# Minibinder substitutions against a Nudix hydrolase domain-containing protein

Target sequence: MVYRRTDRGLEVFLVHPGGPFWAKQDDGAWSIPKGEFDASEDPLTAARREFTEETGFAVDGDFIPLAPIKQPSGKVVYTWIVGGDYDAALVRSNTFMLKGREYPEIDRAAWFDLAQARRKILRGQLGFLDDLEHLTRESAADRGDSGAPDSNTEPSAGGR

Starting binder: MSAVAQARNQLEALKIMFEEYLKKGGADEEKVKRIEILMDESENYLKNKANFSPSYLFHFLDYAEDLIVELQ

In silico complex, binder last:
Amino acid sequence: MVYRRTDRGLEVFLVHPGGPFWAKQDDGAWSIPKGEFDASEDPLTAARREFTEETGFAVDGDFIPLAPIKQPSGKVVYTWIVGGDYDAALVRSNTFMLKGREYPEIDRAAWFDLAQARRKILRGQLGFLDDLEHLTRESAADRGDSGAPDSNTEPSAGGR
Amino acid sequence: MSAVAQARNQLEALKIMFEEYLKKGGADEEKVKRIEILMDESENYLKNKANFSPSYLFHFLDYAEDLIVELQ
């Protein structure tokens, strides 16, 4: 999950899914940029590669792991926070085929403040926004964070 | 676990959760139809291995999960 600080406060970078189903879906349809990885790949390396494949942007900096989220289905989602600043209009997504037509995996991206991001994001990802707000408030106070999520905890370690 | 296996596990869990709602006499027809569409698209996508995009499939499943949770 990429964030930035502006004169108006903290913003997060979210992406909207491509394809015809999502064309009229907005609130609750946005996601953190994420991808899938297998158990043979380092999870952070996979997350950075997937970010570039979905957005066309390189991501680098101080990655801070967030506490994993367990969804009611039993799916566990892992992510990191990192600072960044991109022109969202320059996003270049990889593509996929659906019923013989090619679509971008991501059709648009945007920066949202936290209030907007809470309306836009998948409901199951809300906890990541709360954790981002908490960690960035502590960093502004002075001290660093308290640790990393355990990347070896799960068979669903690829669930971004 | 592979992305295909993870997606299958999530879809099967969602089917169970959705069936539990329907057994309670679920009344929100519009949301039920949306969930059925999402789950049918996810099932069909899983069966079509040649076009598999994990990001696309997991977005359908995650959105379907959010809707099922809202029914509760």

All structures and binding effects here are computed rather than measured, and could be mistaken.

## S55L and D62I

Here's what S55L with D62I does to this binder: it sharply lowers predicted affinity. In helix 3, Leu55 trades a hydrogen bond to target Glu54 for packing. Ile62 gives up aspartate's salt bridges to target Lys34 and Lys75 and its hydrogen bond to Gln71. Leaving these polar groups beside greasy side chains is a plausible cost. The starting design remains the baseline.

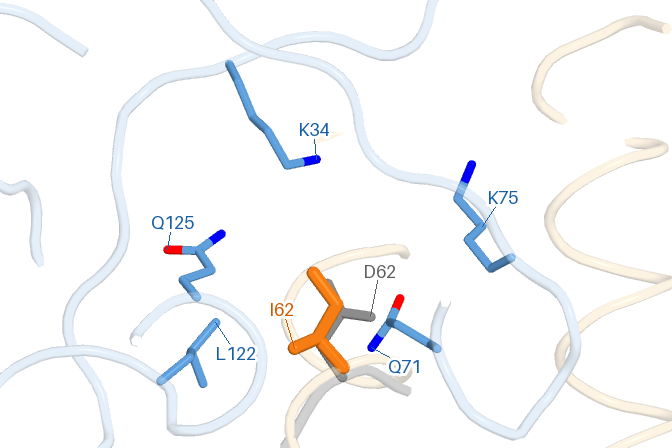
D62I near target Lys34, Gln71 and Lys75, with the old side chain gray, the new one orange and target residues blue. These views use one predicted model apiece and draw its polar contacts as dashes; only those that persist from model to model count as bonds in the text.

## S2T, E19A, R34N and F60G

If S2T, E19A, R34N and F60G are tested together, the mutant should come out ahead of the baseline. Asn34 in helix 2 rests against target Phe21, replacing arginine's hydrogen bond to Gln25. Gly60 sheds an aromatic ring, while binder Tyr56 and Tyr63 gain contact with target Trp22 and Phe21, respectively. The smaller residues may let these tyrosines settle in. Thr2 and Ala19 make little or no contact. All four substitutions carry forward.

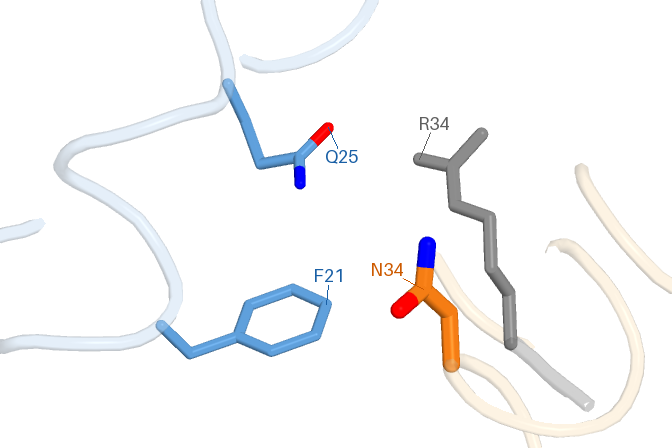
R34N beside target Phe21 and Gln25.

## M17L and S55Y

Here's the takeaway for M17L with S55Y: predicted binding holds steady. Leu17 in helix 1 preserves the contact with target Pro72. Tyr55 loses serine's hydrogen bond to target Glu54 but forms one to Ser31 and reaches Val15, Pro17 and Ile106. There is apparently room here for a large residue with a polar tip. Neither substitution is kept.

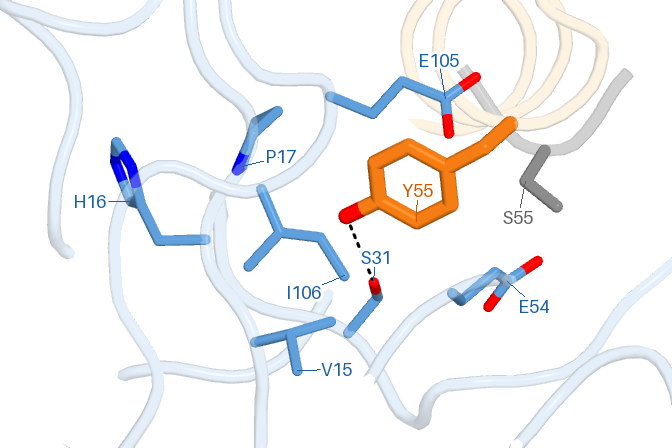
S55Y among target Val15, Pro17, Ser31, Glu54 and Ile106.

## T2I, Y45M, F58N and D62N

Relative to the baseline, T2I, Y45M, F58N and D62N leave the modelled association about the same. Asn62 loses both salt bridges and the Gln71 bond, but hydrogen-bonds to target Lys75 and removes a negative charge near Glu36. Asn58 hydrogen-bonds to that glutamate, while Ile2 and Met45 add minor contacts. The charge at binder position 62 thus seems dispensable when polar contacts compensate. The baseline stays.

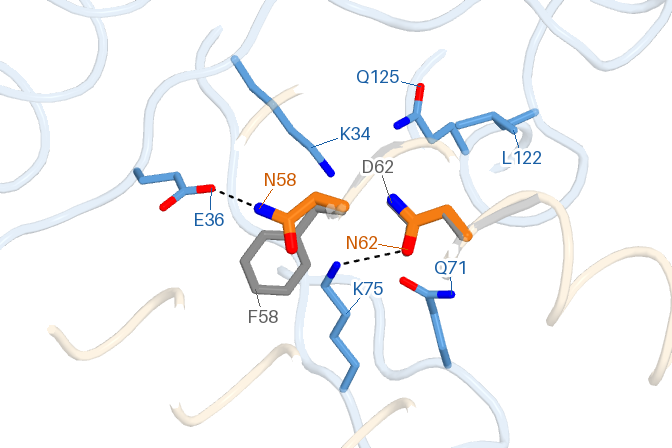
D62N and F58N near target Lys34, Glu36 and Lys75.

## Y45F and H59G

In this binder, Y45F with H59G does not appreciably alter predicted binding. Gly59 abandons histidine's contacts with target Pro17, Ser31 and Leu122, its hydrogen bond to the Ala29 backbone and most of its hold on Trp22. Phe45 in helix 2 gains contact with target Phe96 and Leu98. Either this offsets the loss, or His59 matters less than its contacts suggest. The pair is not adopted.

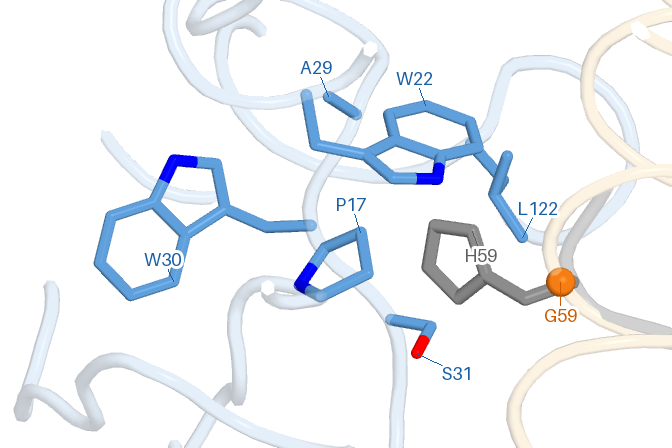
H59G beside target Pro17, Trp22, Ala29 and Leu122.

## T2S and A5E

Introduced into the baseline, T2S and A5E produce no net change in computed binding. Ser2 loses only a glancing contact with target Asp38, and binder position 5 has no stable partner before or after. The baseline is unchanged.

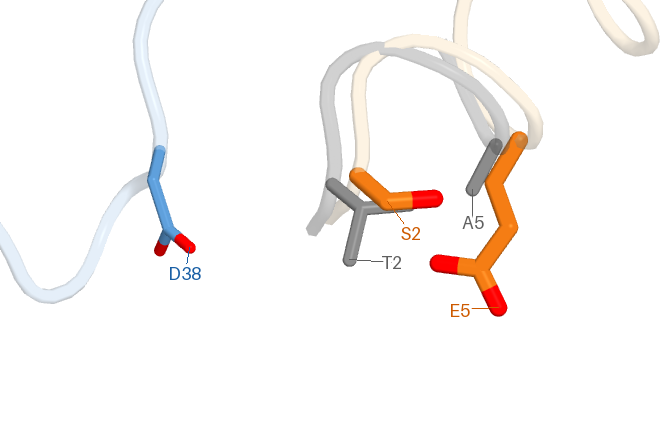
T2S and A5E, shown with target Asp38.

## M17N, Y56L, H59I and D66G

Together, M17N, Y56L, H59I and D66G lower predicted affinity. Asn17 lets go of target Pro72, Leu56 loses Trp22, and Ile59 cannot hydrogen-bond to the Ala29 backbone. Gly66 retains a backbone bond to target Arg123 but lacks the carboxylate that engaged the Arg123 and Gly124 backbone. With losses so widespread, no single cause stands out. The mutant is set aside.

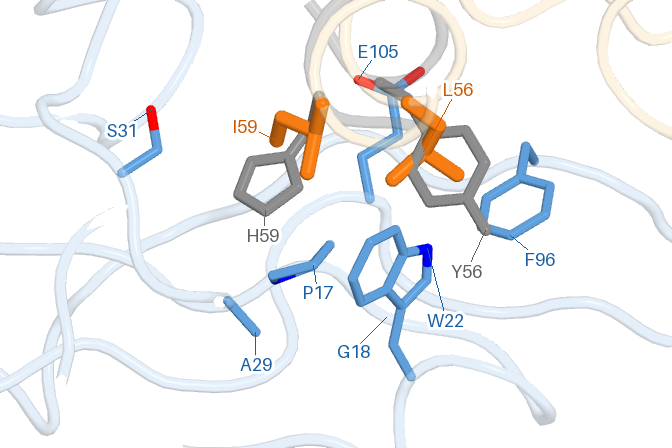
H59I and Y56L near target Pro17, Trp22, Ala29 and Phe96.

## G60K and Y63R

If G60K and Y63R are tested together, they should fall behind the baseline. Lys60 leans on target Trp22, but binder Tyr56 loses that contact. Arg63 bonds to the target's Gly28 backbone while giving up tyrosine's contacts with Phe21, Gln25 and Ala29. Two flexible cations probably suit this aromatic patch less well than a ring with space beside it. Neither is retained.

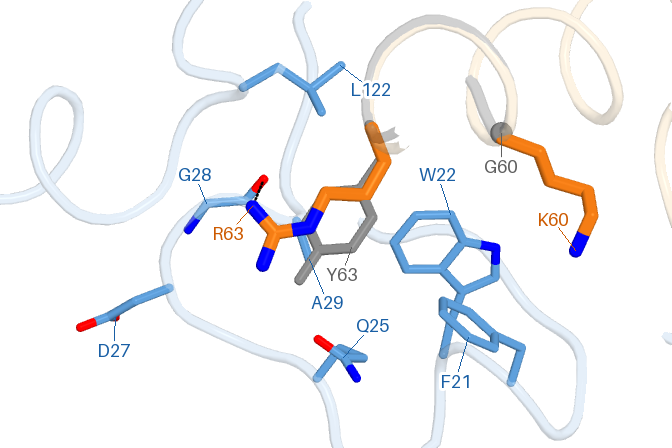
Y63R and G60K near target Phe21, Trp22, Gln25 and Gly28.

## L38W, Y45K, D62E and V69T

With L38W, Y45K, D62E and V69T, predicted binding deteriorates severely. The longer Glu62 keeps the salt bridge to target Lys34 and reaches Gln125, but loses Lys75. Thr69 loosens the contact with target Pro72, and Lys45 only brushes Leu98. Trp38 adds contact with target Trp22, yet binder Tyr63 loses Gly28 and Ala29, possibly through crowding. Conserving the charge at position 62 does not protect this combination, and the baseline stands.

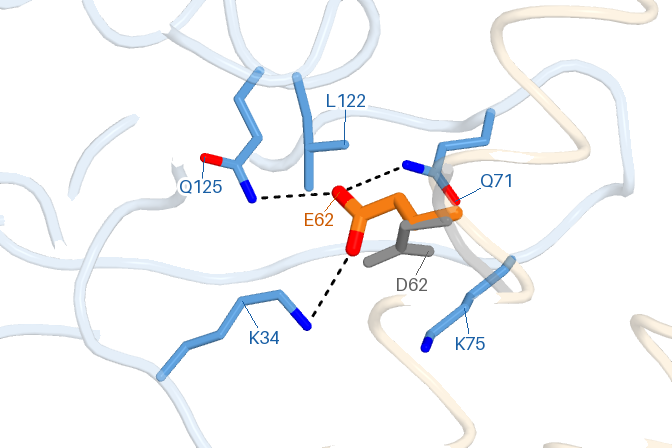
D62E among target Lys34, Gln71, Lys75 and Gln125.

## A3V and K47E

Relative to the baseline, A3V with K47E strengthens the modelled association. Val3 touches target Glu36 as alanine did, and neither residue at binder position 47 has a stable partner. The new contacts arise in the loop before helix 3: Asn51 meets target Phe96 and hydrogen-bonds to the Met97 backbone, and Ser53 gains a backbone bond to target Glu105. The effect may be indirect, since the substituted residues' own contacts do not explain it. This mutant becomes the baseline.

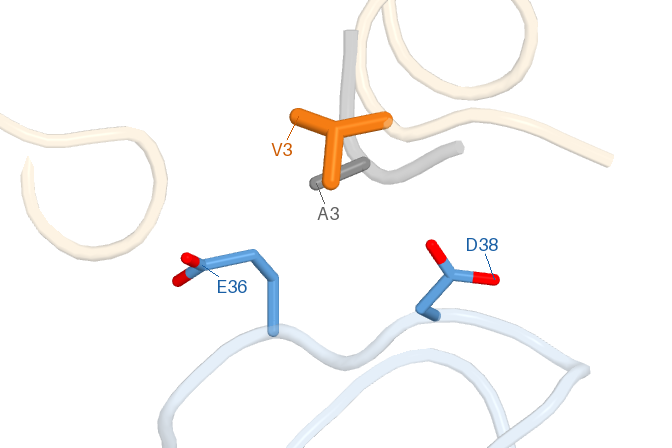
A3V near target Glu36 and Asp38.

## V3R and S53K

In this binder, V3R with S53K reduces predicted binding. Arg3 gains a salt bridge to target Asp38. Lys53, however, loses serine's hydrogen bonds to target Glu105, and binder Asn51 detaches from Phe96 and Met97. A short hydrogen-bonding residue appears to seat this loop better than a long one of complementary charge. Both substitutions are dropped.

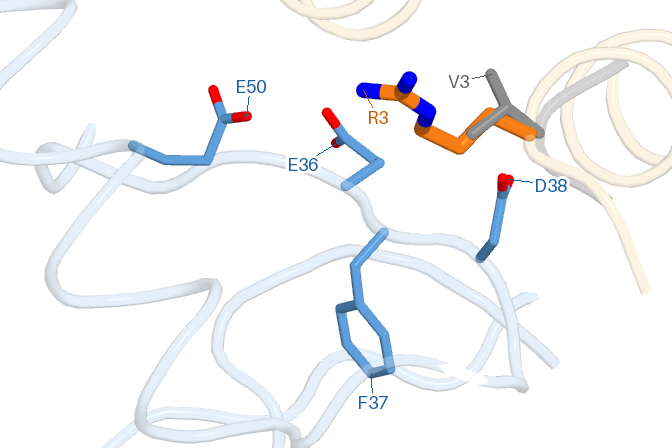
V3R beside target Glu36, Phe37 and Asp38.

## P54Y and E65T

Introduced into the baseline, P54Y and E65T produce a loss in computed binding. Tyr54 finds no stable partner, where proline grazed target Glu36. Thr65 touches target Pro72 but loses glutamate's hydrogen bonds to Gln71 and Ser73, probably for lack of reach. Binder Asp62 also loses its bond to target Gln71. The baseline is retained.

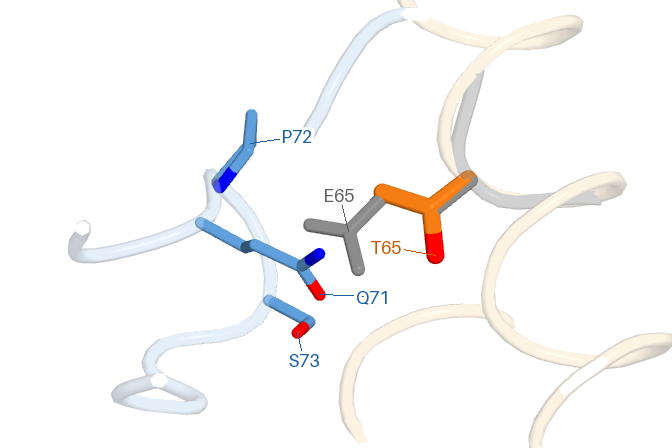
E65T beside target Gln71, Pro72 and Ser73.

## V3T, P54R, F58L and E65K

Here's what V3T, P54R, F58L and E65K do together: they lower predicted affinity steeply. Lys65 bonds to the target's Pro72 backbone instead of Gln71 and Ser73, and binder Ala13 and Met17 lose their hold on that loop. Thr3 leaves target Glu36, Arg54 only skims it, and Leu58 meets Lys75. The loss again suggests a need for Glu65, although both of its replacements come with a change at binder Pro54. Nothing carries forward.

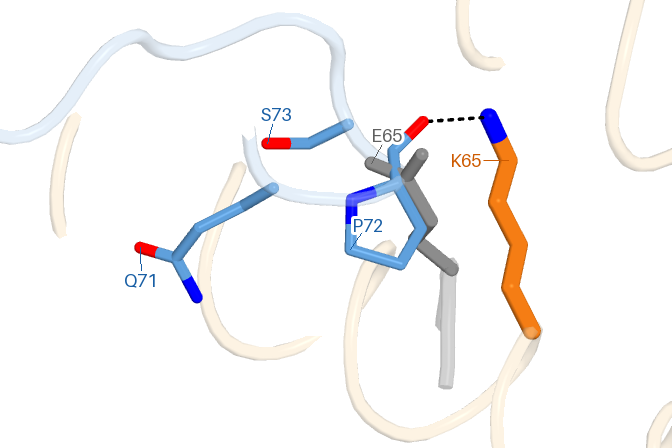
E65K beside target Gln71, Pro72 and Ser73.

## M1N, Q6N, Y56F and E70D

A mutant carrying M1N, Q6N, Y56F and E70D is expected to trail the baseline. Binder positions 1, 6 and 70 have only faint contacts to lose. Phe56 lacks the hydroxyl that bonded to target Trp22 and the Gly18 backbone, and now lies against Phe96 and Leu98. Binder Asn51 and Phe52 lose target Phe96. The hydroxyl may hold the ring in place and thereby support the neighboring loop. The baseline stays.

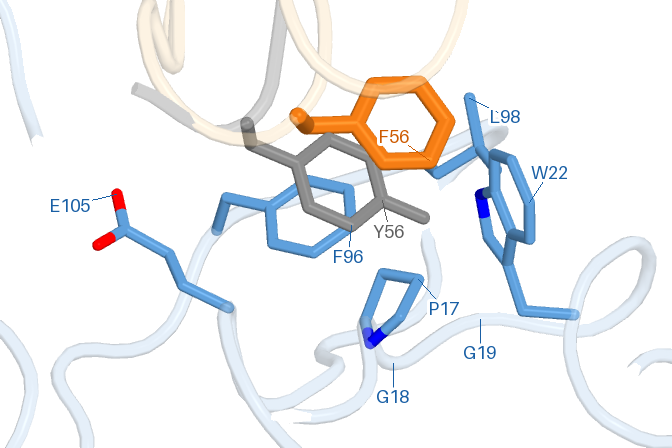
Y56F among target Gly18, Trp22, Phe96 and Leu98.

## L14Y, N34Q, I37L and F58R

The takeaway for L14Y, N34Q, I37L and F58R is that predicted binding deteriorates greatly. Gln34 and Leu37 both lose target Phe21, and Tyr14 finds no stable partner. Arg58 forms a salt bridge with target Glu36 but sits close to the like-charged Lys34. The binder's loop also loosens at Asn51 and Phe52. Lost packing and repulsion could both contribute, and the mutant is not kept.

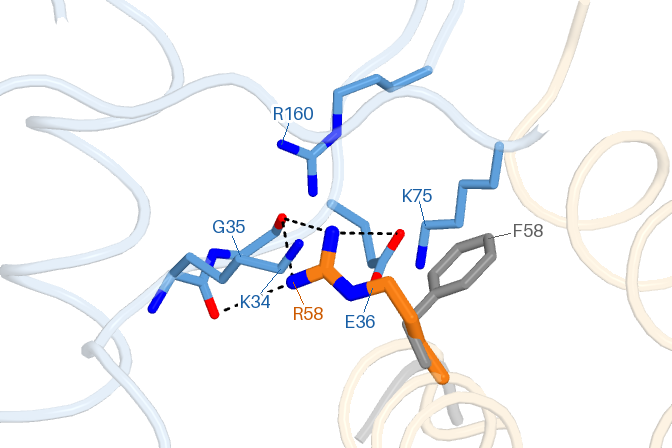
F58R near target Lys34, Glu36 and Lys75.

## R8K and A13V

R8K with A13V makes no real difference to predicted binding. Binder position 8 has no stable partner either way. Val13 touches target Ser73 as alanine did, though binder Met17 loses Pro72. The extra bulk brings no evident benefit, so the baseline remains.

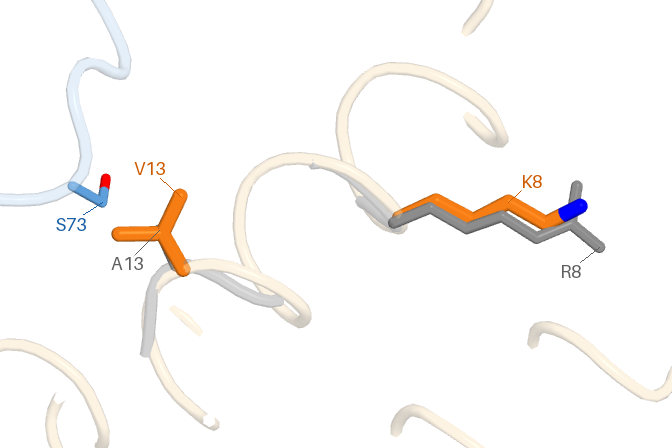
A13V and R8K, shown with target Ser73.

## What the predictions favor

The best design overall adds S2T, A3V, E19A, R34N, K47E and F60G to the starting binder. It is predicted to bind better than the start, with a confidently modelled interface.

Final binder: MTVVAQARNQLEALKIMFAEYLKKGGADEEKVKNIEILMDESENYLENKANFSPSYLFHGLDYAEDLIVELQ

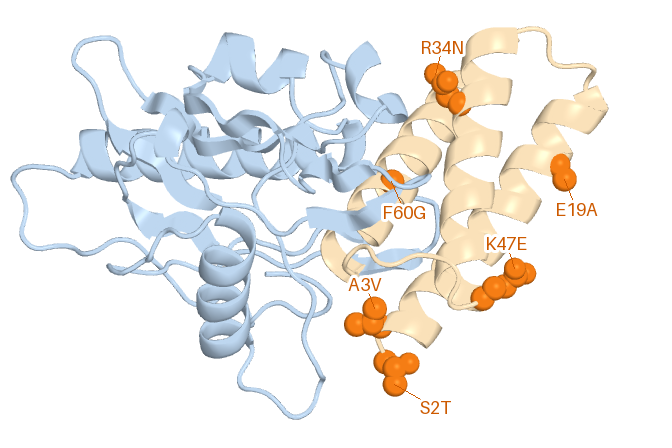
The final complex, with the target pale blue, the binder pale orange and side chains that differ from the start as orange spheres.

Every mutant combines substitutions, so individual preferences are inferred. Helix 3 carries most of the interface. The predictions favor tyrosines at binder positions 56 and 63, offering rings and hydroxyls around target Trp22, with little bulk at position 60. Binder Asn34, Ile37 and Leu38 cover target Phe21, while Asn51, Phe52 and a short, polar Ser53 secure the loop against target Phe96, Met97 and Glu105.

Further along, the favored binder residues are Asp62 (or possibly asparagine) facing target Lys75, Glu65 bonding to Gln71 and Ser73, and Asp66 against the Arg123 and Gly124 backbone. Nonpolar side chains at binder positions 17 and 69 suit target Pro72. Positions 55 and 59 show some latitude when other contacts compensate.

The predictions argue against hydrophobic or longer residues at binder position 62, removing the Tyr56 hydroxyl, and placing long cations at positions 53, 58, 63 or 65, even where a salt bridge looks available.